Researcher: The target is a bacterial Activator of Hsp90 ATPase homologue 1/2-like C-terminal domain-containing protein, or possibly one domain of it: MTAPTLDSPRDTWDIDREIVLTRVYDHPIERVFAAWTEPEAITSWFSPAGFTCETLDCDIREGGLWRFVYNGPDGTRWGNRIFFLSIDPPRRLVMDHGSDTDDDPNRFRVTVTFDAQSNGKTVVSLRQLHPTTAQRDGAIGFGAVEIGNTTMDGLARYLDG

The starting design is a 69-residue minibinder: MVNFRRWSEEEARAYFRALKAIAEANGLDASFFERFDGLEAPIEELKSYARIAAGVLEQYLREERRRRR

A model of the two together, with the target as the first chain:
């Protein structure tokens, strides 16, 4: 499978295909950004509550790939593949996320932005753009909002130490 | 939840100003909301930013309520 690009026509933003998660972390932007881009960090916290994460391959750089498996609480294994499309420290990370299969039609674009606040905190927004409204709705029905929120809570626990 | 489906650019900008004013009225750090002053973006991106901004304000207000206890 050819790595996705930033300028694909299907990646034009549309709020009806979007899931947005927002968190404010009590940590400086450089530390919060590093938690997303350092391999030992992201591989330790980037999982939903109740899941474990097993990394198969990890190369965090523009054009790089992270392959991992979520092991669910019922023993189901979910293969995952993330392409890192853009890494713009300390403000922005663009990824393409889907199953660990070629030609997965359900892959979605993830844009993570980081904004430093005057009070020393960091706002993180995680925007998922799904290929169609139906696929976005399907992800919501599968629990993507709940799953994503527990993952972002896990980041807070990681940062707090 | 705010329904953004039929928003104009002017409505989005008015919304960002309202969020900033709410934060200021509650004595909260409004600096995050200044990023939307004069922001040029396609309307669908402005709608996405509105969701982000609302989430930030909601968390600030929740934290302020905890402080008052």
């Amino acid at each position: 499978m050819t790595a996705p690009t930033l300028d694909s026509p299907r990646d034009t933003w549309d709020i009806d295909r979007e899931i947005v998660l927002t968190r404010v972390y009590d940590h400086p932007i450089e530390r919060v950004f590093a938690a997303w881009t350092e391999p030992e960090a992201i591989t330790s916290w980037f999982s939903p509550a109740g899941f474990t994460c097993e990394t198969l391959d990890c190369d965090i750089r523009e054009g790089g790939l992270w392959r991992f498996v979520y092991n669910g609480p019922d023993g189901t294994r979910w293969g995952n593949r993330i392409f890192f499309l853009s890494i713009d420290p300390p403000r922005r990370l663009v990824m393409d996320h889907g199953s660990d299969t070629d030609d997965d039609p359900n892959r979605f674009r993830v844009t993570v932005t980081f904004d430093a606040q005057s009070n020393g905190k960091t706002v993180v927004s995680l925007r998922q753009l799904h290929p169609t409204t139906a696929q976005r709705d399907g992800a919501i029905g599968f629990g993507a909002v709940e799953i994503g929120n527990t993952t972002m809570d896990g980041l807070a626990r990681y940062l707090d130490g | 939840m705010v329904n953004f489906r039929r928003w104009s650019e002017e409505e989005a900008r008015a919304y960002f100003r309202a969020l900033k004013a709410i934060a200021e009225a509650n004595g909260l750090d409004a600096s995050f909301f200044e990023r939307f002053d004069g922001l040029e973006a396609p309307i669908e991106e402005l709608k996405s930013y509105a969701r982000i901004a609302a989430g930030v304000l909601e968390q600030y207000l929740r934290e302020e309520r905890r402080r008052r206890r």

Where is the site?

Modeller: Mostly on the target's strands, including V20, T22, V24, D115, Q117, K121 and V123, with W13, I15, S118 and N119 in its loops. The structures and binding changes here are all computed predictions, not observations. Every mutation is in the binder and is judged against the baseline, the best design so far.

Researcher: Is F4I/F32Y, changing a loop and helix 2, worse at binding than the starting design?

Modeller: Yes, it is predicted to be worse. Neither design has a reliable placement on the target, so contacts cannot say why. The start remains the baseline.

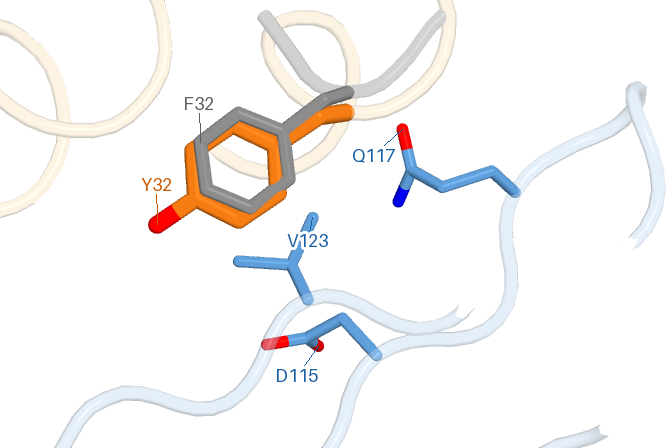
F32Y near target D115, Q117 and V123, with the old side chain gray, the new one orange and target residues blue. In every panel, a dashed line is a polar contact in that particular model; the description keeps to bonds found in a majority of the models.

Researcher: Verdict on E45N/E63K, which replaces two glutamates in helix 3?

Modeller: Detrimental in the prediction, so it is dropped. The binder becomes more positive, but its position stays uncertain.

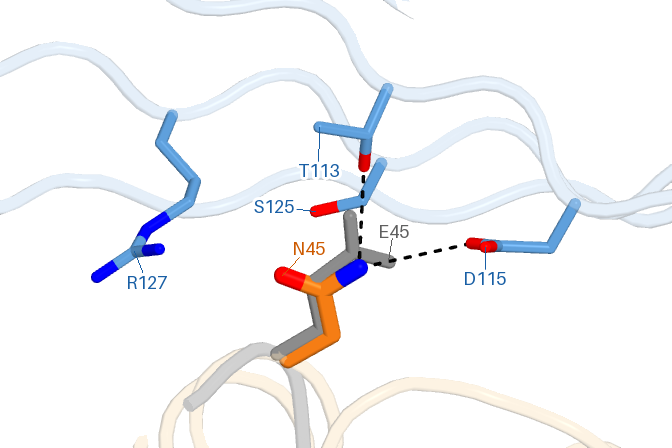
E45N near target T113, D115, S125 and R127, with the old binder overlaid on the new pose.

Researcher: Does Q59N/Y60H, also in helix 3, bind more tightly than the baseline?

Modeller: No, predicted binding is weaker. Both side chains shrink and are polar, but there is no dependable pose to interpret. Neither is kept.

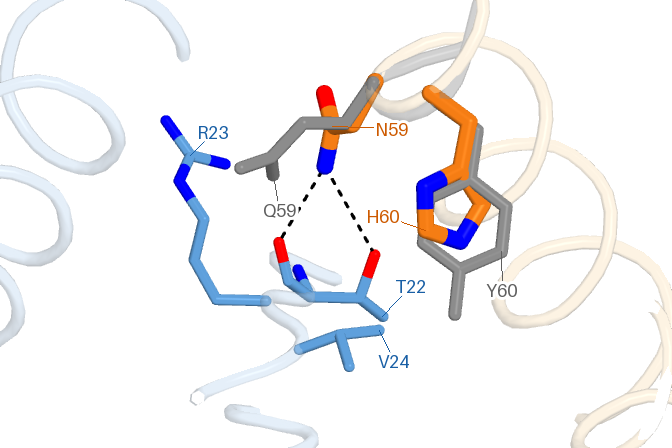
Q59N/Y60H near target T22, R23 and V24, with the old binder overlaid on the new pose.

Researcher: How does G55S/Y60L, in the same helix, alter the way the binder recognises the target?

Modeller: Predicted recognition improves greatly, and a well-defined pose appears. Binder S55 rests against target T22 and hydrogen-bonds with it, including through backbone, while binder L60 packs against target V24. A small hydroxyl beside threonine and an aliphatic group beside valine plausibly suit this strand, though their contributions cannot be separated. This becomes the baseline.

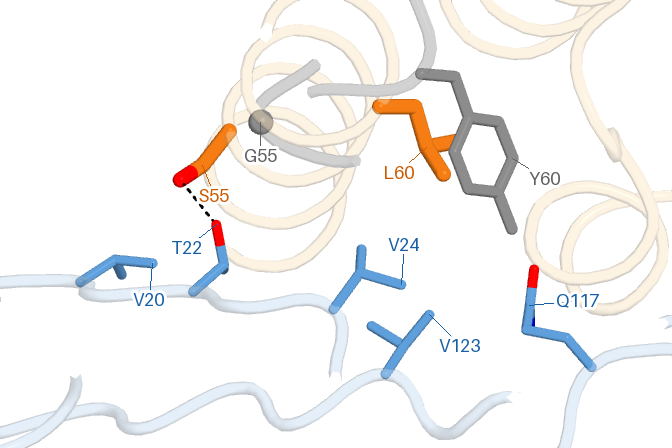
G55S/Y60L with target V20, T22, V24, Q117 and V123.

Researcher: Binder E45 lies against target W13. Binder R51 hydrogen-bonds to the backbone of target I15 and E18, touches I15 and V20, and sits near the target's like-charged R136. Is E45W/R51W worse?

Modeller: Yes, far worse in the prediction, with no reliable pose, and it is discarded. Losing the arginine's hydrogen bonds may outweigh any relief of repulsion, or either tryptophan may be too bulky.

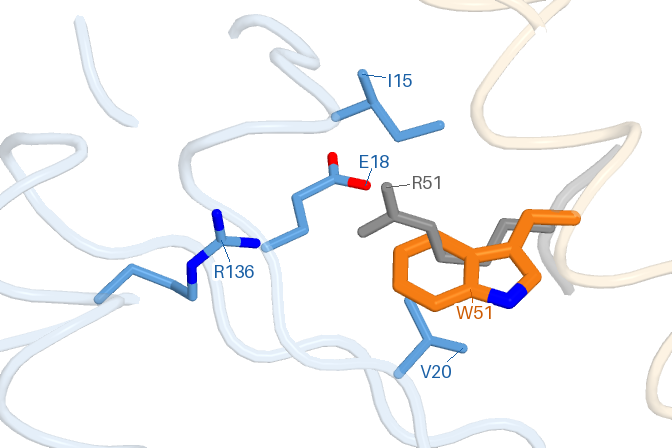
R51W with target I15, E18, V20 and R136.

Researcher: Binder Q59 leans on target T22. Verdict on Q59T?

Modeller: Strongly detrimental to modelled binding, and the placement becomes uncertain. In this baseline, a shorter, beta-branched residue may pack differently or support the helix less well. Glutamine stays.

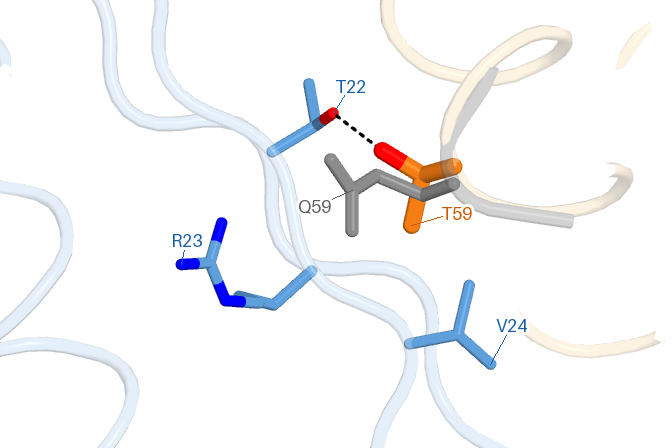
Q59T with target T22, R23 and V24.

Researcher: Binder E45 touches target W13, and binder S55 hydrogen-bonds to target T22. Does E45P/S55R bind more tightly?

Modeller: No, predicted binding is much weaker, with no clear pose. Proline could distort helix 3, and arginine could crowd the place where serine fits. The baseline stands.

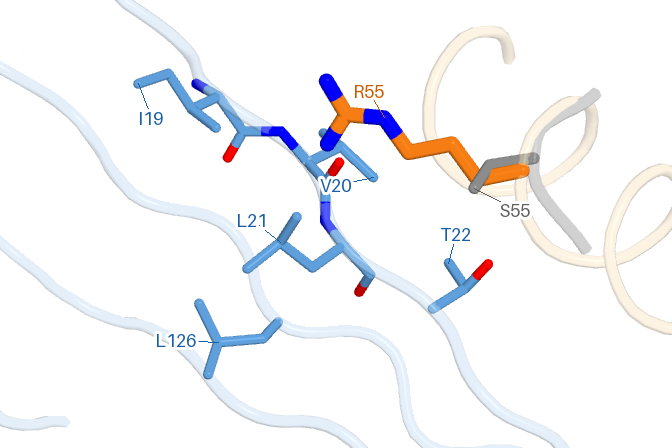
S55R near target V20, L21 and T22, with the variant overlaid on the earlier design's pose.

Researcher: Binder F4, in a loop, contacts target I15. How does F4P alter recognition?

Modeller: Predicted recognition is about the same. The proline makes no persistent target contact, which suggests the phenylalanine's packing is dispensable. The baseline keeps F4.

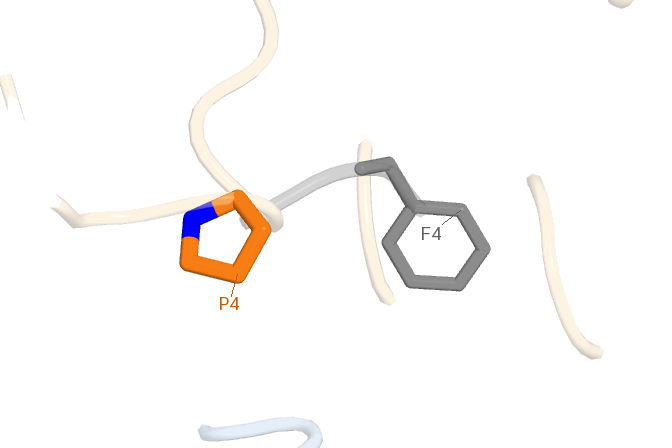
F4P with the old binder overlaid on the new pose and no target residue near enough to draw.

Researcher: Binder R5 has no stable target partner, while R35, in helix 2, forms a salt bridge with target D115. Is R5E/R35F worse?

Modeller: Yes, it is predicted to be far worse and cannot be placed with confidence. Losing the salt bridge is a likely cause, though the charge reversal at position 5 may contribute. Both are dropped.

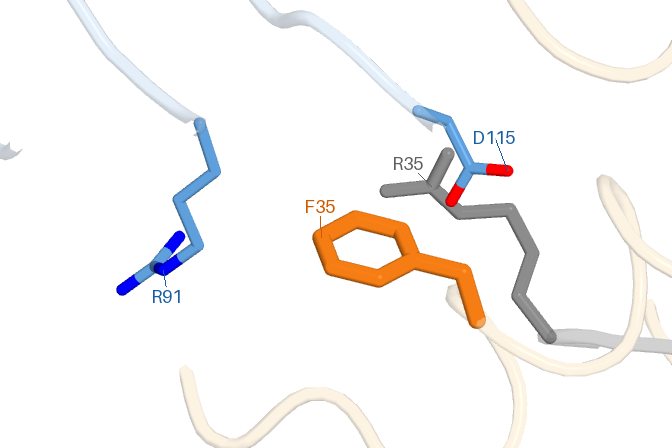
R35F with target R91 and D115.

Researcher: The binder's loop residue D29 hydrogen-bonds to the target's S118 and N119, and binder E63 pairs with target K121. Verdict on D29N/E63I?

Modeller: Heavily detrimental in the prediction, leaving no trustworthy pose, so it is rejected. Asparagine probably accepts hydrogen bonds from the target loop's backbone less well than aspartate, and isoleucine cannot form a salt bridge. Either could matter.

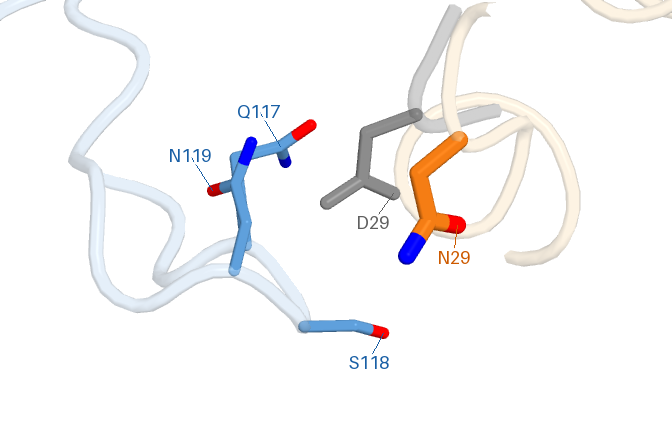
D29N near target Q117, S118 and N119, with the variant overlaid on the earlier design's pose.

Researcher: Binder K47, in helix 3, packs against target I15. Does K47R bind more tightly?

Modeller: Yes, it is predicted to, and it joins the baseline. Yet the arginine only grazes target I15. Binder R5 now lies against target I15 and D16, while binder F4 loses its packing there. The benefit may come indirectly through that loop, since the arginine's own contacts do not explain it.

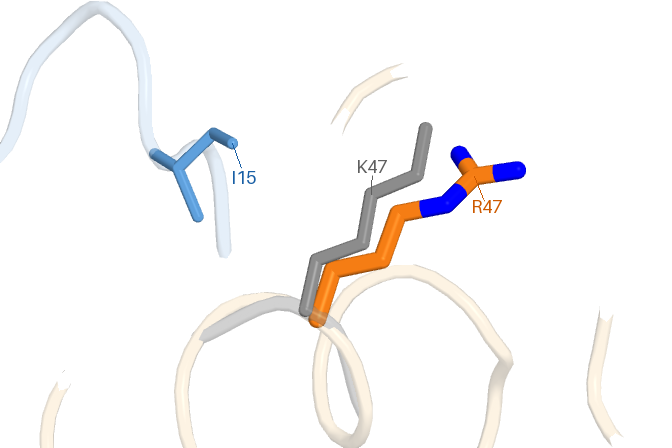
K47R with target I15.

Researcher: Binder S31, in helix 2, hydrogen-bonds to the backbone of target S118, and binder S55 to target T22. How does S31A/S55H alter recognition?

Modeller: Predicted recognition worsens. The alanine merely brushes target A116. The histidine keeps the packing and backbone hydrogen bond with target T22 but loses serine's other hydrogen bonding there, and the binder's loop contacts shift. Either missing hydroxyl could account for the decline. Both serines stay.

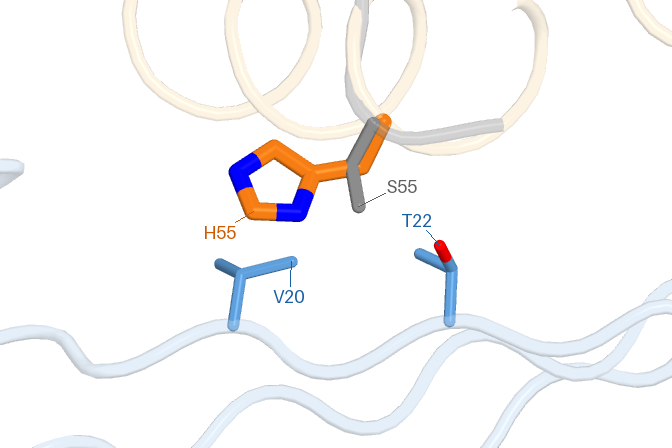
S55H with target V20 and T22.

Researcher: Binder F4 now hardly reaches target I15, and R67, in helix 3, has no lasting contact. Is F4P/R67E worse?

Modeller: No, it is predicted to be better and becomes the baseline. Binder P4 packs against target I15, and binder E67 forms a salt bridge with target K121. Meanwhile binder R5 loses its packing, and R51 its hydrogen bond to target E18. The new charge pair is an appealing explanation, but F4P was neutral only on an earlier baseline, so the credit stays with the pair of mutations.

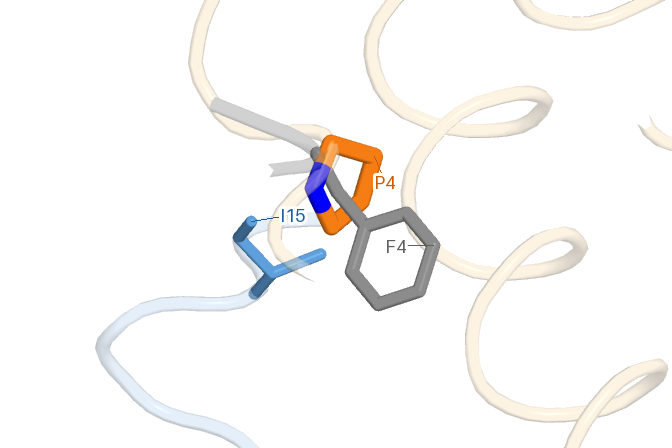
F4P with target I15.

Researcher: Binder F32 lies against target D115 and V123 and has a backbone hydrogen bond with target Q117. Verdict on F32N?

Modeller: Severely detrimental to predicted binding. Asparagine hydrogen-bonds to target Q117 but loses the ring's packing, and binder D29 gives up contacts with target S118 and N119. Binder E63 gains contact with target V24, apparently without compensating. The ring probably both covers the strand surface and positions the nearby binder loop, and it stays.

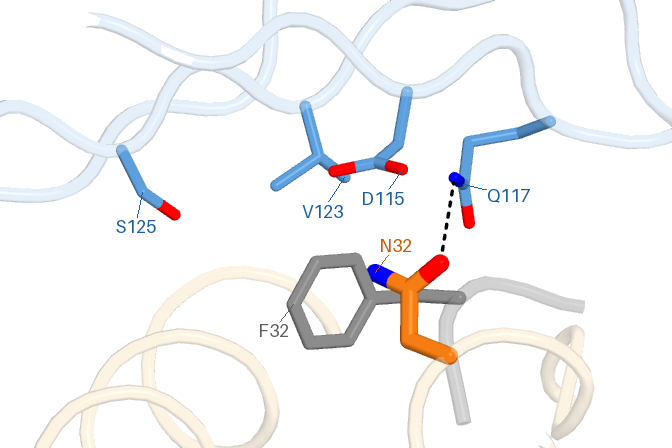
F32N with target D115, Q117, V123 and S125.

Researcher: The binder's loop residue N3 skims target I15, and its I52, in helix 3, sits against target V20. Does N3F/I52F bind more tightly?

Modeller: No, computed binding is far weaker and the pose becomes unreliable. A ring may not fit where isoleucine meets valine, though N3F could also be responsible. Neither is kept.

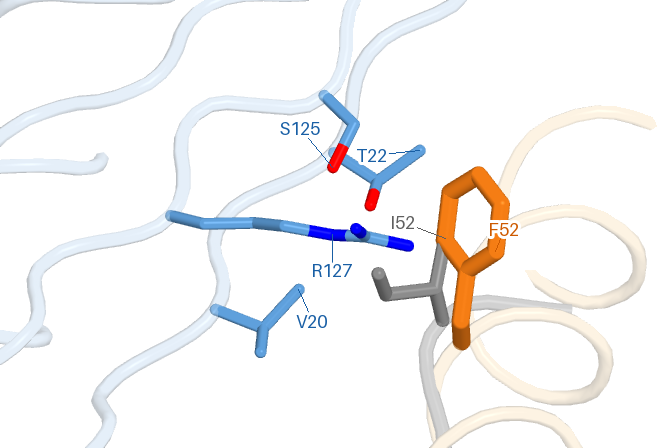
I52F with target V20, T22, S125 and R127.

Researcher: Binder E45 still touches target W13, and binder I52 target V20. How does E45D/I52F alter recognition?

Modeller: Predicted recognition worsens sharply, again without a settled pose, and the baseline holds. Two large losses sharing I52F point towards crowding at position 52, but neither trial isolates it.

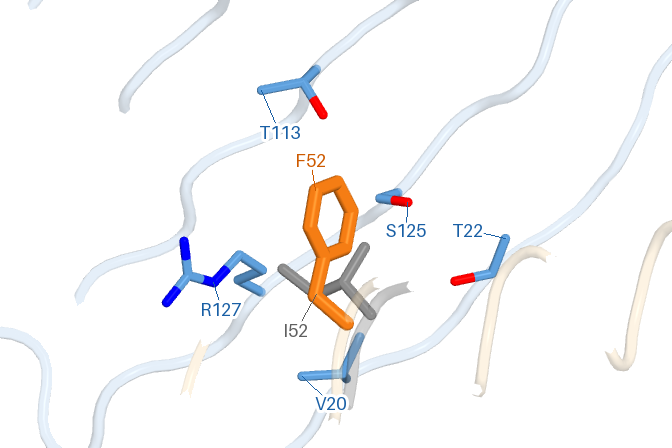
I52F with target V20, T22, T113, S125 and R127.

Researcher: Is R35D, which reverses the charge of the binder residue paired with target D115, worse?

Modeller: Yes, far worse in the prediction. The aspartate finds no steady partner. Binder D29 rearranges its contacts, binder S31 loses its hydrogen bond to target S118, and binder E44 leaves target W13. Exchanging attraction for repulsion probably disturbs the wider interface. Arginine stays.

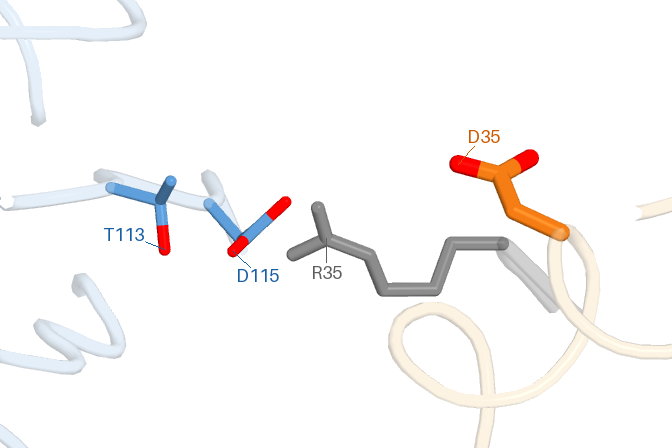
R35D with target T113 and D115.

Researcher: Binder N26, in helix 1, has no consistent target contact, and binder Q59 rests on target T22. Verdict on N26E/Q59T?

Modeller: Neutral in the prediction, and not carried forward. The glutamate has no steady contact either. The threonine hydrogen-bonds to target T22 and packs against target R23 and V24, perhaps offsetting the loss of binder E63's salt bridge to target K121. Since Q59T alone does so poorly earlier, its effect seems to depend on context, whether N26E or the changed baseline.

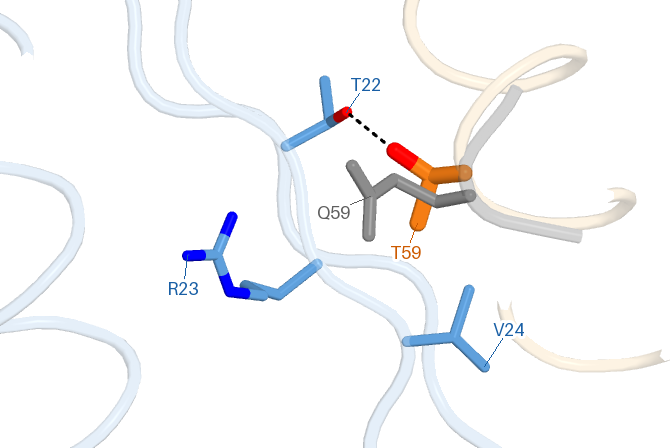
Q59T with target T22, R23 and V24.

Researcher: Binder E44, in helix 3, touches target W13. Does E44D bind more tightly?

Modeller: No, predicted binding is essentially unchanged. Aspartate keeps both the charge and the contact with target W13, which may be why shortening is tolerated, and binder R5 regains contact with target I15. The baseline keeps E44.

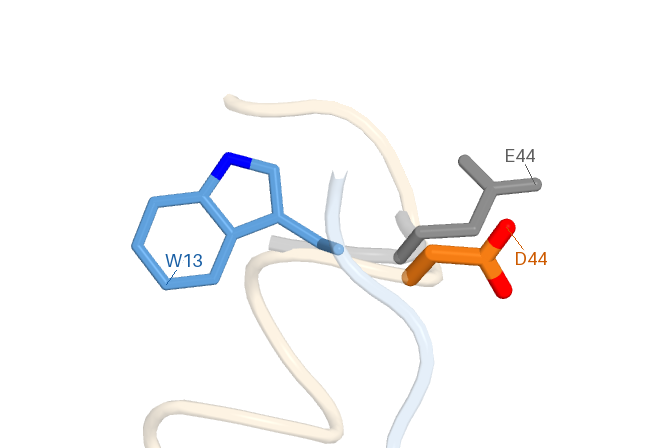
E44D with target W13.

Researcher: Which design is best overall?

Modeller: The one carrying F4P/K47R/G55S/Y60L/R67E, which has a confidently modelled interface and is predicted to bind far better than the start: MVNPRRWSEEEARAYFRALKAIAEANGLDASFFERFDGLEAPIEELRSYARIAASVLEQLLREERRERR

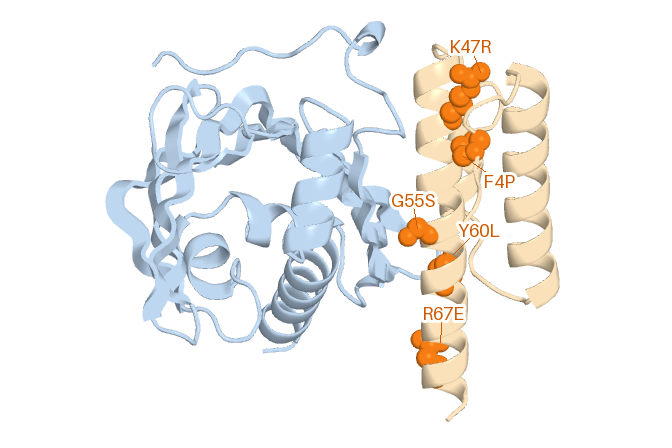
The final complex, with the target pale blue, the binder pale orange and side chains that differ from the start as orange spheres.

Researcher: What does this target want from a binder?

Modeller: The predictions favor a helix fitted closely along the target's V20, T22 and V24. The binder supplies aliphatic side chains at I52, V56 and L60 and a small hydroxyl at S55, and the largest gain comes with S55 and L60 together. Towards one end of that helix, the acids E63 and E67 meet target K121. Towards the other, binder E44, E45, S48 and Y49 pack around target W13, and binder R51 hydrogen-bonds to the backbone of target I15.

On the neighbouring patch, they favor an aromatic ring at binder F32 over target D115 and V123, and a positive charge at binder R35 facing target D115, both supported by single mutations. Short hydrogen-bonding side chains at binder D29 and S31 suit the target's S118 and N119 loop, though that evidence comes from paired mutations.

They argue against a small polar residue at binder position 32 or an acid at 35. Less certainly, they disfavor bulkier residues at 52 and 55, tryptophan at 45 or 51, proline within helix 3, and removing the acids at 29 and 63. Binder position 4 tolerates proline and 44 a shorter acid, while glutamine is the safer choice at 59.